# A nanobody against a winged helix-turn-helix domain from Aminiphilus

The target, from an Aminiphilus winged helix-turn-helix domain-containing protein: MEVSQVLSVETIGEAAGVVWSHLSENGRTTLTALHKAIPLPDRLVDTAVGWLAREKKIAFETEGRTTYLFLL

The starting binder, a 122-residue nanobody: QVQLQESGGGLVQPGGSLRLSCSASGSIIDNYLAGWYRQALGKQRELVANISIKGNAYYIDSVKGRFTISRDNAKNMVYLQMNSLKPEDTAVYFCNAARPKPGSYFSVYDYWGQGTQVTVSS

Structure prediction before any mutation:
């Protein structure tokens, strides 16, 4: 991974690309699974998820107490 | 450029089946998230199903168990098998392919076909 761990518009955008690619390859997942699968700080992954949500590229689905996210 | 063409729509009675096909020019489907969306009259376009590069499928609850999405990367085809059709499935169905924008981390390119009408009427 070449994405810097410092929060910035650029690093959040790069992380959003990594998260998007992960979901496009693996399908629906949880935030916990994303944190484990993506070698970036959790806070950067979380901001990337927020970026994708704002861009309407993901949706969330709750089953029981588990929240899943998936690409639209 | 990517061009998508849907086929297989039509008029069918409730309980019937249709198979939608989506052909893509080039090798786009091999490397992209593929999906089917639908838009009923007076409603917003909604996801029906998508399928990851690895073949993992997601379905909305209203079609789960009745619809099956699949892809054939050698033929650049994406399919939607629709069984047990109901009047509420009536809509224009769109094929979608999504890929990351080259050199950008902020957005994705979405490619859409022109749509195929599915009408389920008694």
């Amino acid at each position: 991974m070449e994405v810097s761990q410092v929060l910035s518009v650029e690093t959040i955008g790069e992380a959003a690309g990594v998260v998007w690619s992960h979901l496009s390859e693996n399908g629906r997942t949880t935030l916990t699974a994303l944190h484990k699968a993506i070698p970036l700080p959790d806070r950067l992954v979380d901001t990337a998820v927020g970026w994708l949500a704002r861009e309407k590229k993901i949706a969330f689905e709750t089953e029981g107490r588990t929240t899943y996210l998936f690409l639209l | 450029q990517v061009q998508l063409q849907e086929s297989g729509g039509g008029l069918v009675q409730p309980g019937g089946s249709l198979r939608l096909s989506c052909s893509a020019s080039g090798s786009i489907i091999d490397n992209y998230l593929a999906g089917w969306y639908r838009q009923a009259l007076g409603k917003q376009r909604e996801l029906v199903a998508n399928i990851s590069i690895k073949g993992n499928a997601y379905y909305i609850d209203s079609v789960k168990g009745r619809f099956t999405i699949s892809r054939d990367n050698a033929k650049n085809m994406v399919y939607l098998q629709m069984n047990s059709l109901k009047p509420e499935d009536t809509a224009v169905y769109f094929c979608n392919a999504a890929r990351p924008k080259p050199g950008s981390y902020f957005s994705v390119y979405d490619y859409w076909g022109q749509g195929t009408q599915v009408t389920v009427s008694s």

The site includes a target helix running through G13, G17, W20 and S24 to N26, with W51 and K57 nearby, and a strand surface carrying E61, F70 and L71 that ends at L72. The binder's CDR3 lies on the helix, CDR2 meets its end, and framework residues cover the strands. Numbering is sequential along each chain and follows no antibody scheme.

All structures and binding effects here are computed, and none is measured. Each variant is built on the current lead, initially the starting binder, and ranked against it.

## The CDR loops along the helix

The first mutation is Y to W at position 105, in CDR3, where the tyrosine rests on the target's G13 and E14. The variant ranks about the same, so the lead stays. The tryptophan lies on target V9 and W51, while binder F106 trades W51 for G17. The aromatic rings seem to exchange partners for no net gain.

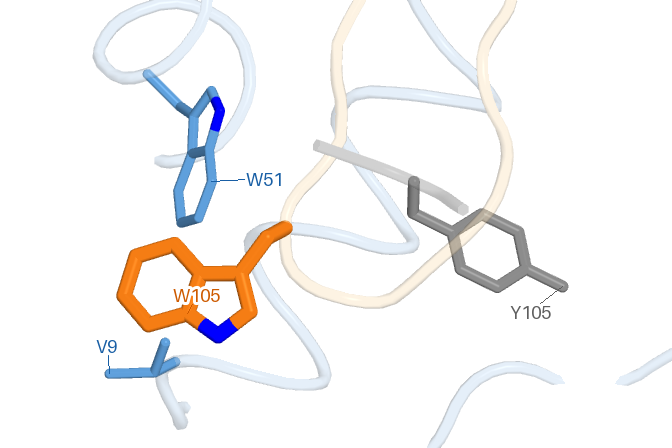
Y to W at position 105 near target V9 and W51, with the old binder laid onto the new pose, the old side chain gray, the new one orange and target residues blue. The close-ups each come from a single predicted structure, whose polar contacts are dashed; the text follows the consensus of the predictions, so the two can differ.

In CDR2, N56 touches the target's N26 and hydrogen-bonds to its backbone. Changing N to L at position 56 leaves the ranking essentially unchanged. Leucine still sits against N26 but cannot make the hydrogen bond, which suggests that the bond is dispensable.

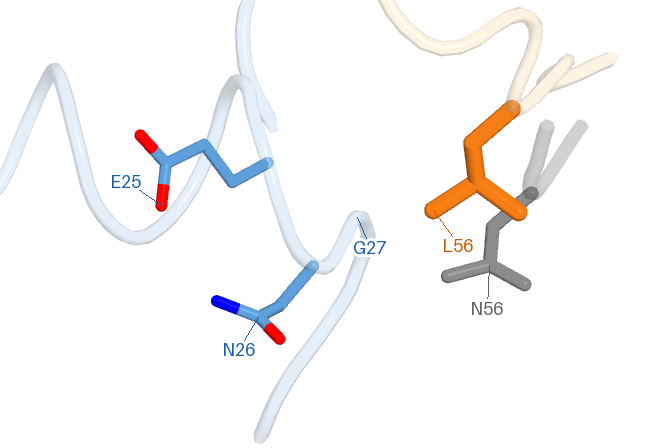
N to L at position 56, with target E25, N26 and G27.

Next comes A to Y at position 98, a CDR3 alanine that lies against the target's W20. This variant ranks worse. It has no reliable pose, so its contacts cannot be read, but a plausible explanation is that a methyl group fits beside the indole and a whole ring does not.

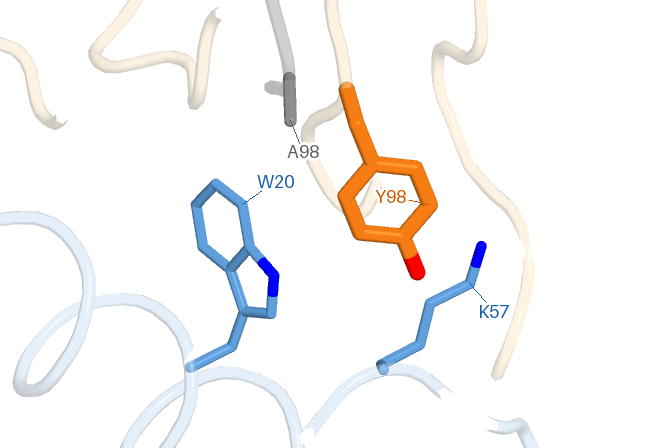
A to Y at position 98, with target W20 and K57.

## CDR2 at the strand, CDR3 at W51

The binder's N50 hydrogen-bonds to the backbone of target L71. With N to V at position 50, the variant ranks level with the lead. Valine only grazes L71, binder Y37 loses its hydrogen bond to target L72, and binder A98 leaves W20. Binder F106 gains target G17, though the contacts do not really explain why these losses cost so little.

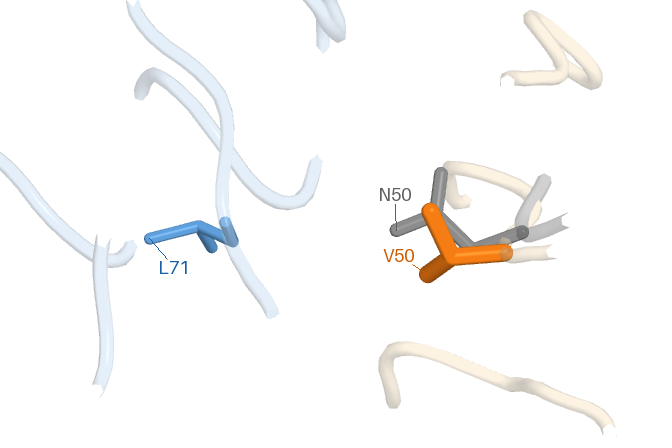
N to V at position 50, with target L71.

F to V at position 106 shrinks a CDR3 residue that covers target G13 and W51 and hydrogen-bonds to W51 through its backbone. The ranking hardly moves. Valine keeps only the packing on W51, and the salt bridge from binder D110 to target K57 disappears. A smaller hydrophobic group apparently suffices here.

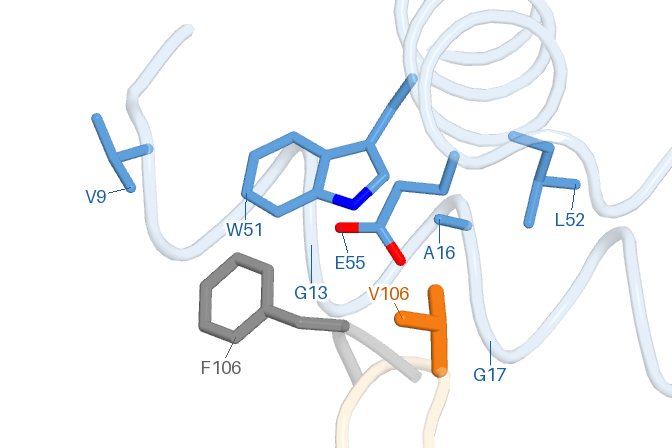
F to V at position 106, with target V9, G13, A16, G17, W51, L52 and E55.

## CDR2 at the end of the helix

The binder's S52 nestles against target E25 and hydrogen-bonds to its backbone. The variant with S to L at position 52 ranks far worse and yields no trustworthy pose. Leucine removes the hydroxyl and adds branched bulk close to the target's main chain, and either could be responsible.

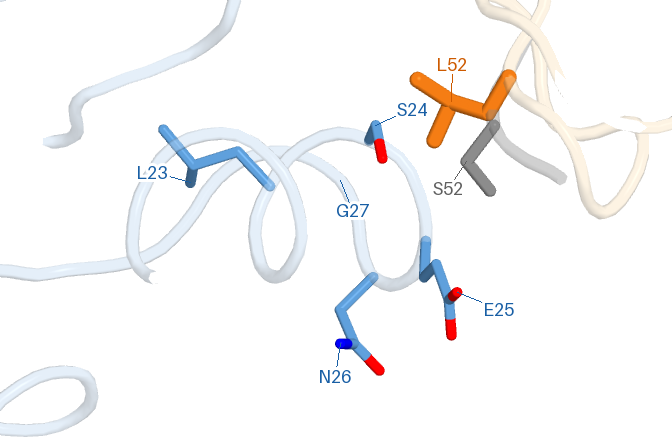
S to L at position 52, with target L23 through G27.

S to P at position 52 replaces the same serine, again removing the hydroxyl that reaches target E25. It ranks about even with the lead. Proline settles on target N26 and G27, binder N56 loses its hold on N26, and binder K64 forms a salt bridge with target E61. Since proline cannot donate a hydrogen bond either, leucine's trouble is more likely its size.

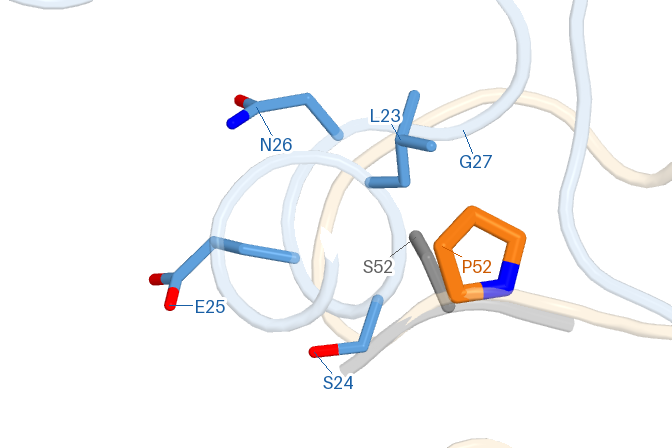
S to P at position 52, with target L23 through G27.

With S to E at position 52, an acid takes the serine's place beside target E25. The result ranks worse, and its pose is too uncertain to interpret. Charge repulsion may contribute, but the simplest reading of all these substitutions is that the space admits only compact side chains.

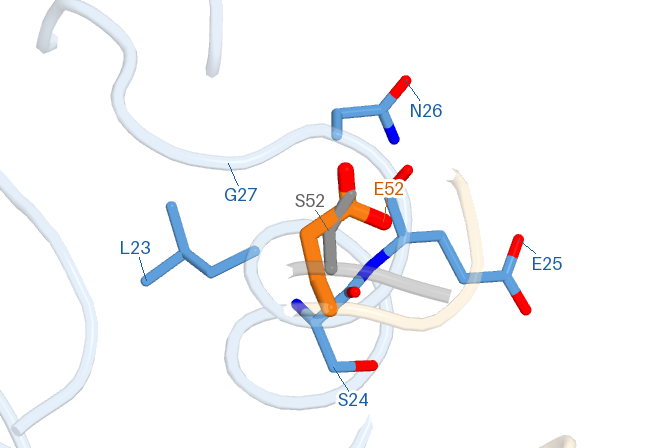
S to E at position 52, with target L23 through G27.

## The flanks of CDR3 and CDR2

R to G at position 99 removes a CDR3 side chain that only brushes the target's W20. The ranking shows no real change. Glycine is just as marginal to W20, so the arginine seems to offer the target little directly.

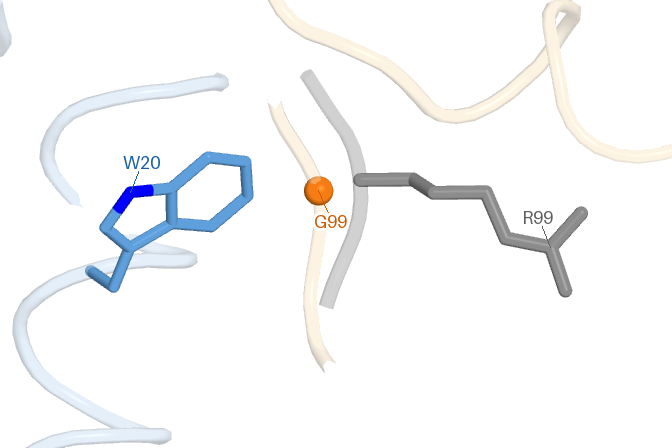
R to G at position 99, with target W20.

Y to F at position 105 takes the hydroxyl off the ring that rests on target G13 and E14. This variant ranks alongside the lead. Like tryptophan, phenylalanine moves onto target V9 and W51 as binder F106 shifts to G17. The position appears indifferent to which of these aromatics it carries.

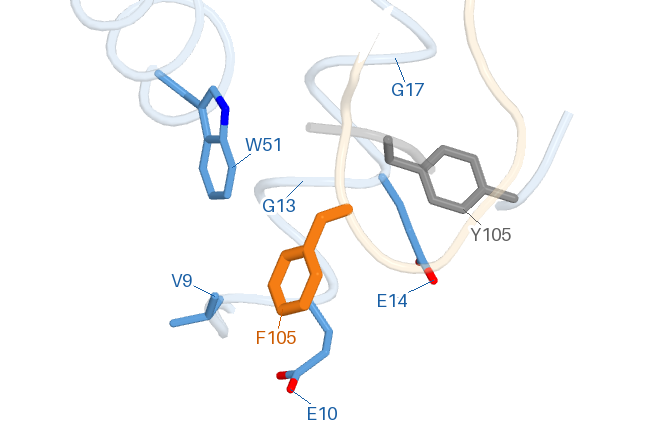
Y to F at position 105, with target V9, E10, G13, E14, G17 and W51.

N to G at position 56 strips away the side chain that packs against target N26 and bonds to its backbone. It ranks neither better nor worse. Glycine makes no lasting contact, and elsewhere the salt bridge from binder D110 to target K57 gives way to one from binder K64 to target E61. With leucine and glycine both tolerated, this side chain probably contributes little.

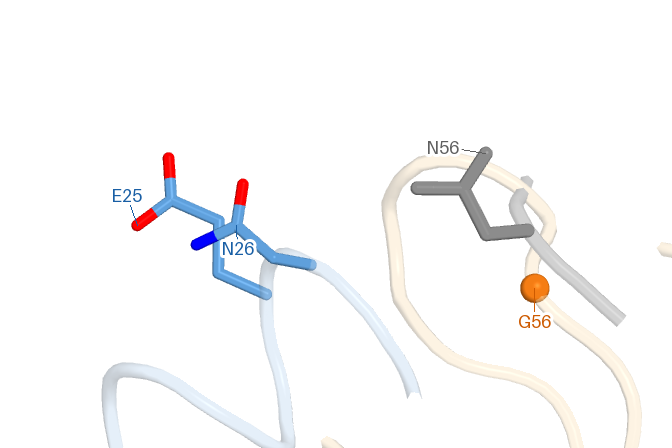
N to G at position 56, with target E25 and N26.

Y to D at position 109 changes a CDR3 residue that has no persistent contact with the target. The variant ranks far better and becomes the current lead. The aspartate makes no steady contact either. Binder Y37 now packs against target L72, and the D110 salt bridge to target K57 is lost, but both changes also accompany valine at position 106 without benefit. The contacts therefore do not explain the gain, which may come from an effect on the shape or charge of CDR3.

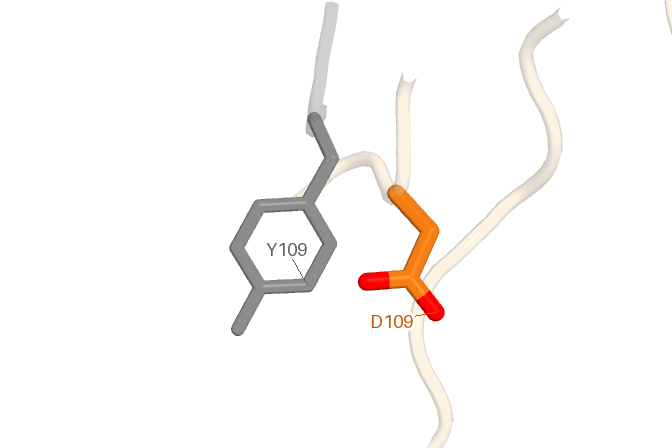
Y to D at position 109, with no target residue close enough to be drawn.

On this new lead, R99 still only skims target W20. R to S at position 99 ranks worse. Serine is equally peripheral, and binder F106 even gains a main-chain hydrogen bond to target G13, so the interface offers no clear cause. Glycine was tolerated here before D109 was introduced. The arginine may now help organize the loop with that aspartate, or serine may simply suit the loop less than glycine.

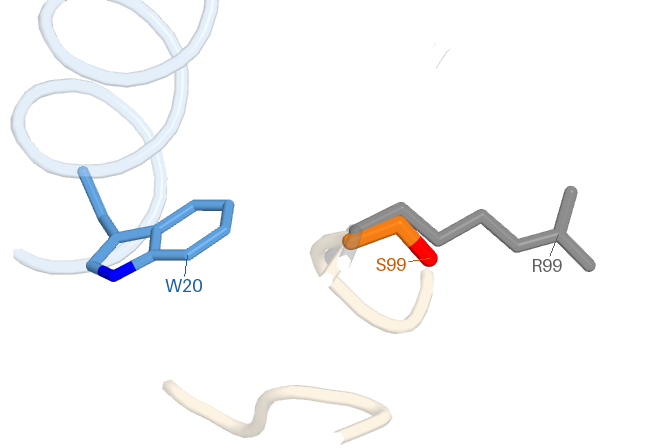
R to S at position 99, with target W20.

## Side chains around W20 and S24

In CDR1, the lead's L33 spans the target's W20, S24 and L71. L to Y at position 33 ranks much the same, and leucine is kept. Tyrosine retains S24 and L71 and adds a hydrogen bond to the L71 backbone, but it gives up W20, while binder Y37 and L47 stop packing on target L72. The gain and the losses probably offset each other.

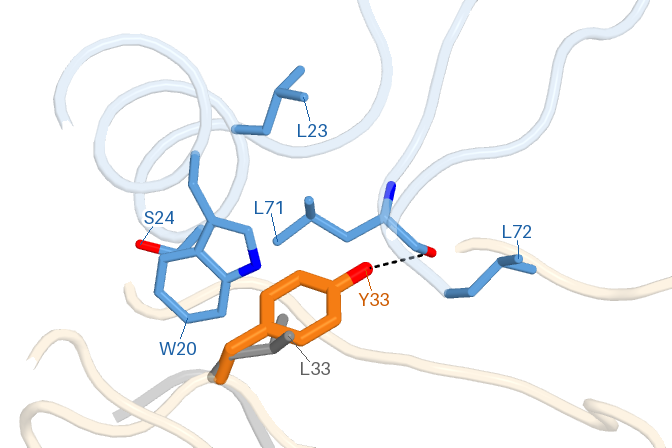
L to Y at position 33, with target W20, L23, S24, L71 and L72.

The binder's I53, in CDR2, lies over target S24 and E25 and makes a main-chain hydrogen bond with S24. Changing I to N at position 53 gives a variant that ranks far worse. The hydrogen bond survives, but the side-chain packing is gone. Binder L33 also leaves S24 and binder Y37 releases target L72, despite some new CDR3 contacts. Isoleucine likely provides a nonpolar cover for the helix end that a polar amide of similar size cannot.

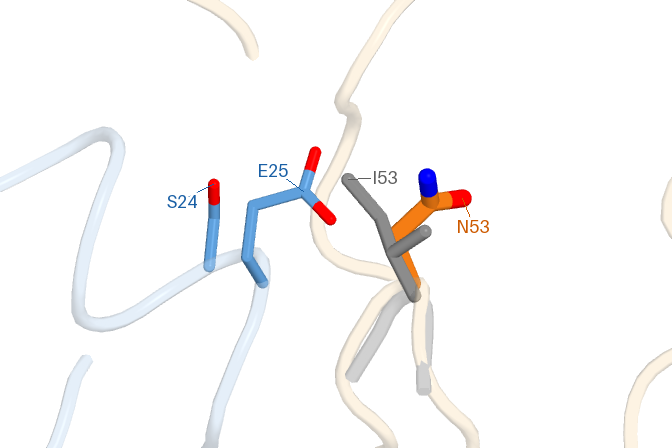
I to N at position 53, with target S24 and E25.

P to L at position 100 replaces a CDR3 proline that sits on target W20. The variant ranks better and takes over as the current lead. Leucine keeps W20 and reaches target G17, while binder L47 gains target F70 and binder L33 loses S24. Because glycine has no side chain, G17 leaves a hollow on the helix one turn from W20, and leucine probably fills it.

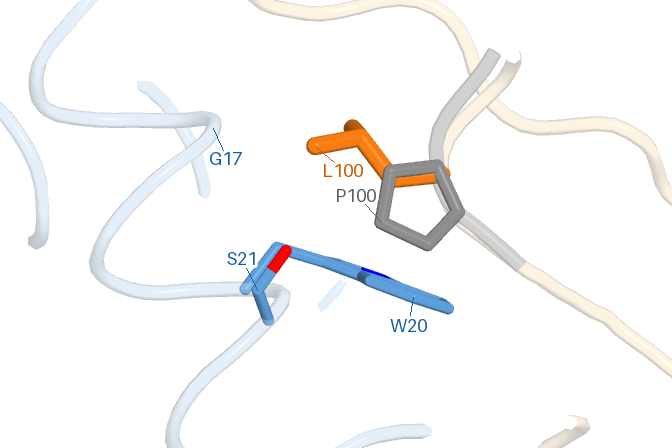
P to L at position 100, with target G17, W20 and S21.

## What this target wants from a binder

The best design overall carries Y to D at position 109 and P to L at position 100. It ranks far better than the start, with moderate confidence in its predicted interface.

Its sequence: QVQLQESGGGLVQPGGSLRLSCSASGSIIDNYLAGWYRQALGKQRELVANISIKGNAYYIDSVKGRFTISRDNAKNMVYLQMNSLKPEDTAVYFCNAARLKPGSYFSVDDYWGQGTQVTVSS

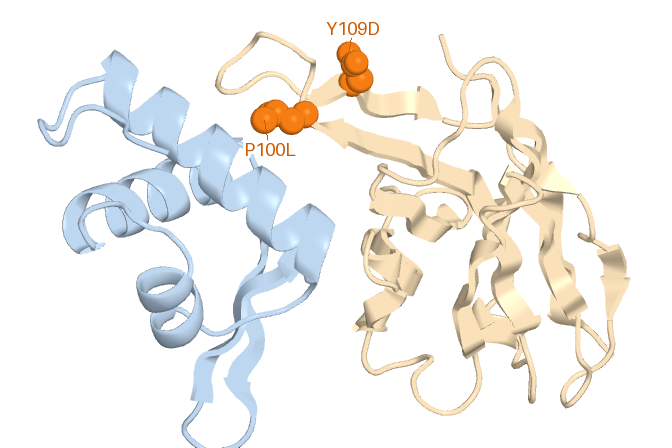
The final complex, with the target pale blue, the binder pale orange and the side chains that differ from the start as orange spheres.

The predictions favor a nonpolar cover for the target's W20 and the helix face beside it, supplied by binder L33, A98, L100, F106 and V108. Alanine is preferred to tyrosine at position 98, and the longer reach of leucine to proline at position 100. Positions 105 and 106 are more forgiving, at least among the aromatic and hydrophobic residues tried.

At the helix end, they favor a compact residue at binder position 52 and hydrophobic isoleucine at 53, alongside hydrogen bonds from CDR2 to the target's backbone. Leucine or glutamate at 52 and asparagine at 53 are best avoided, whereas position 56 has latitude. On the strand side, binder Y37, L47 and Y58 cover target F70 and L72 in the model, although none was mutated.

Finally, the predictions favor aspartate at binder position 109, with R99 retained beside it in the loop. The largest predicted gain comes from this residue with no steady target contact, so positions just outside the interface deserve attention too.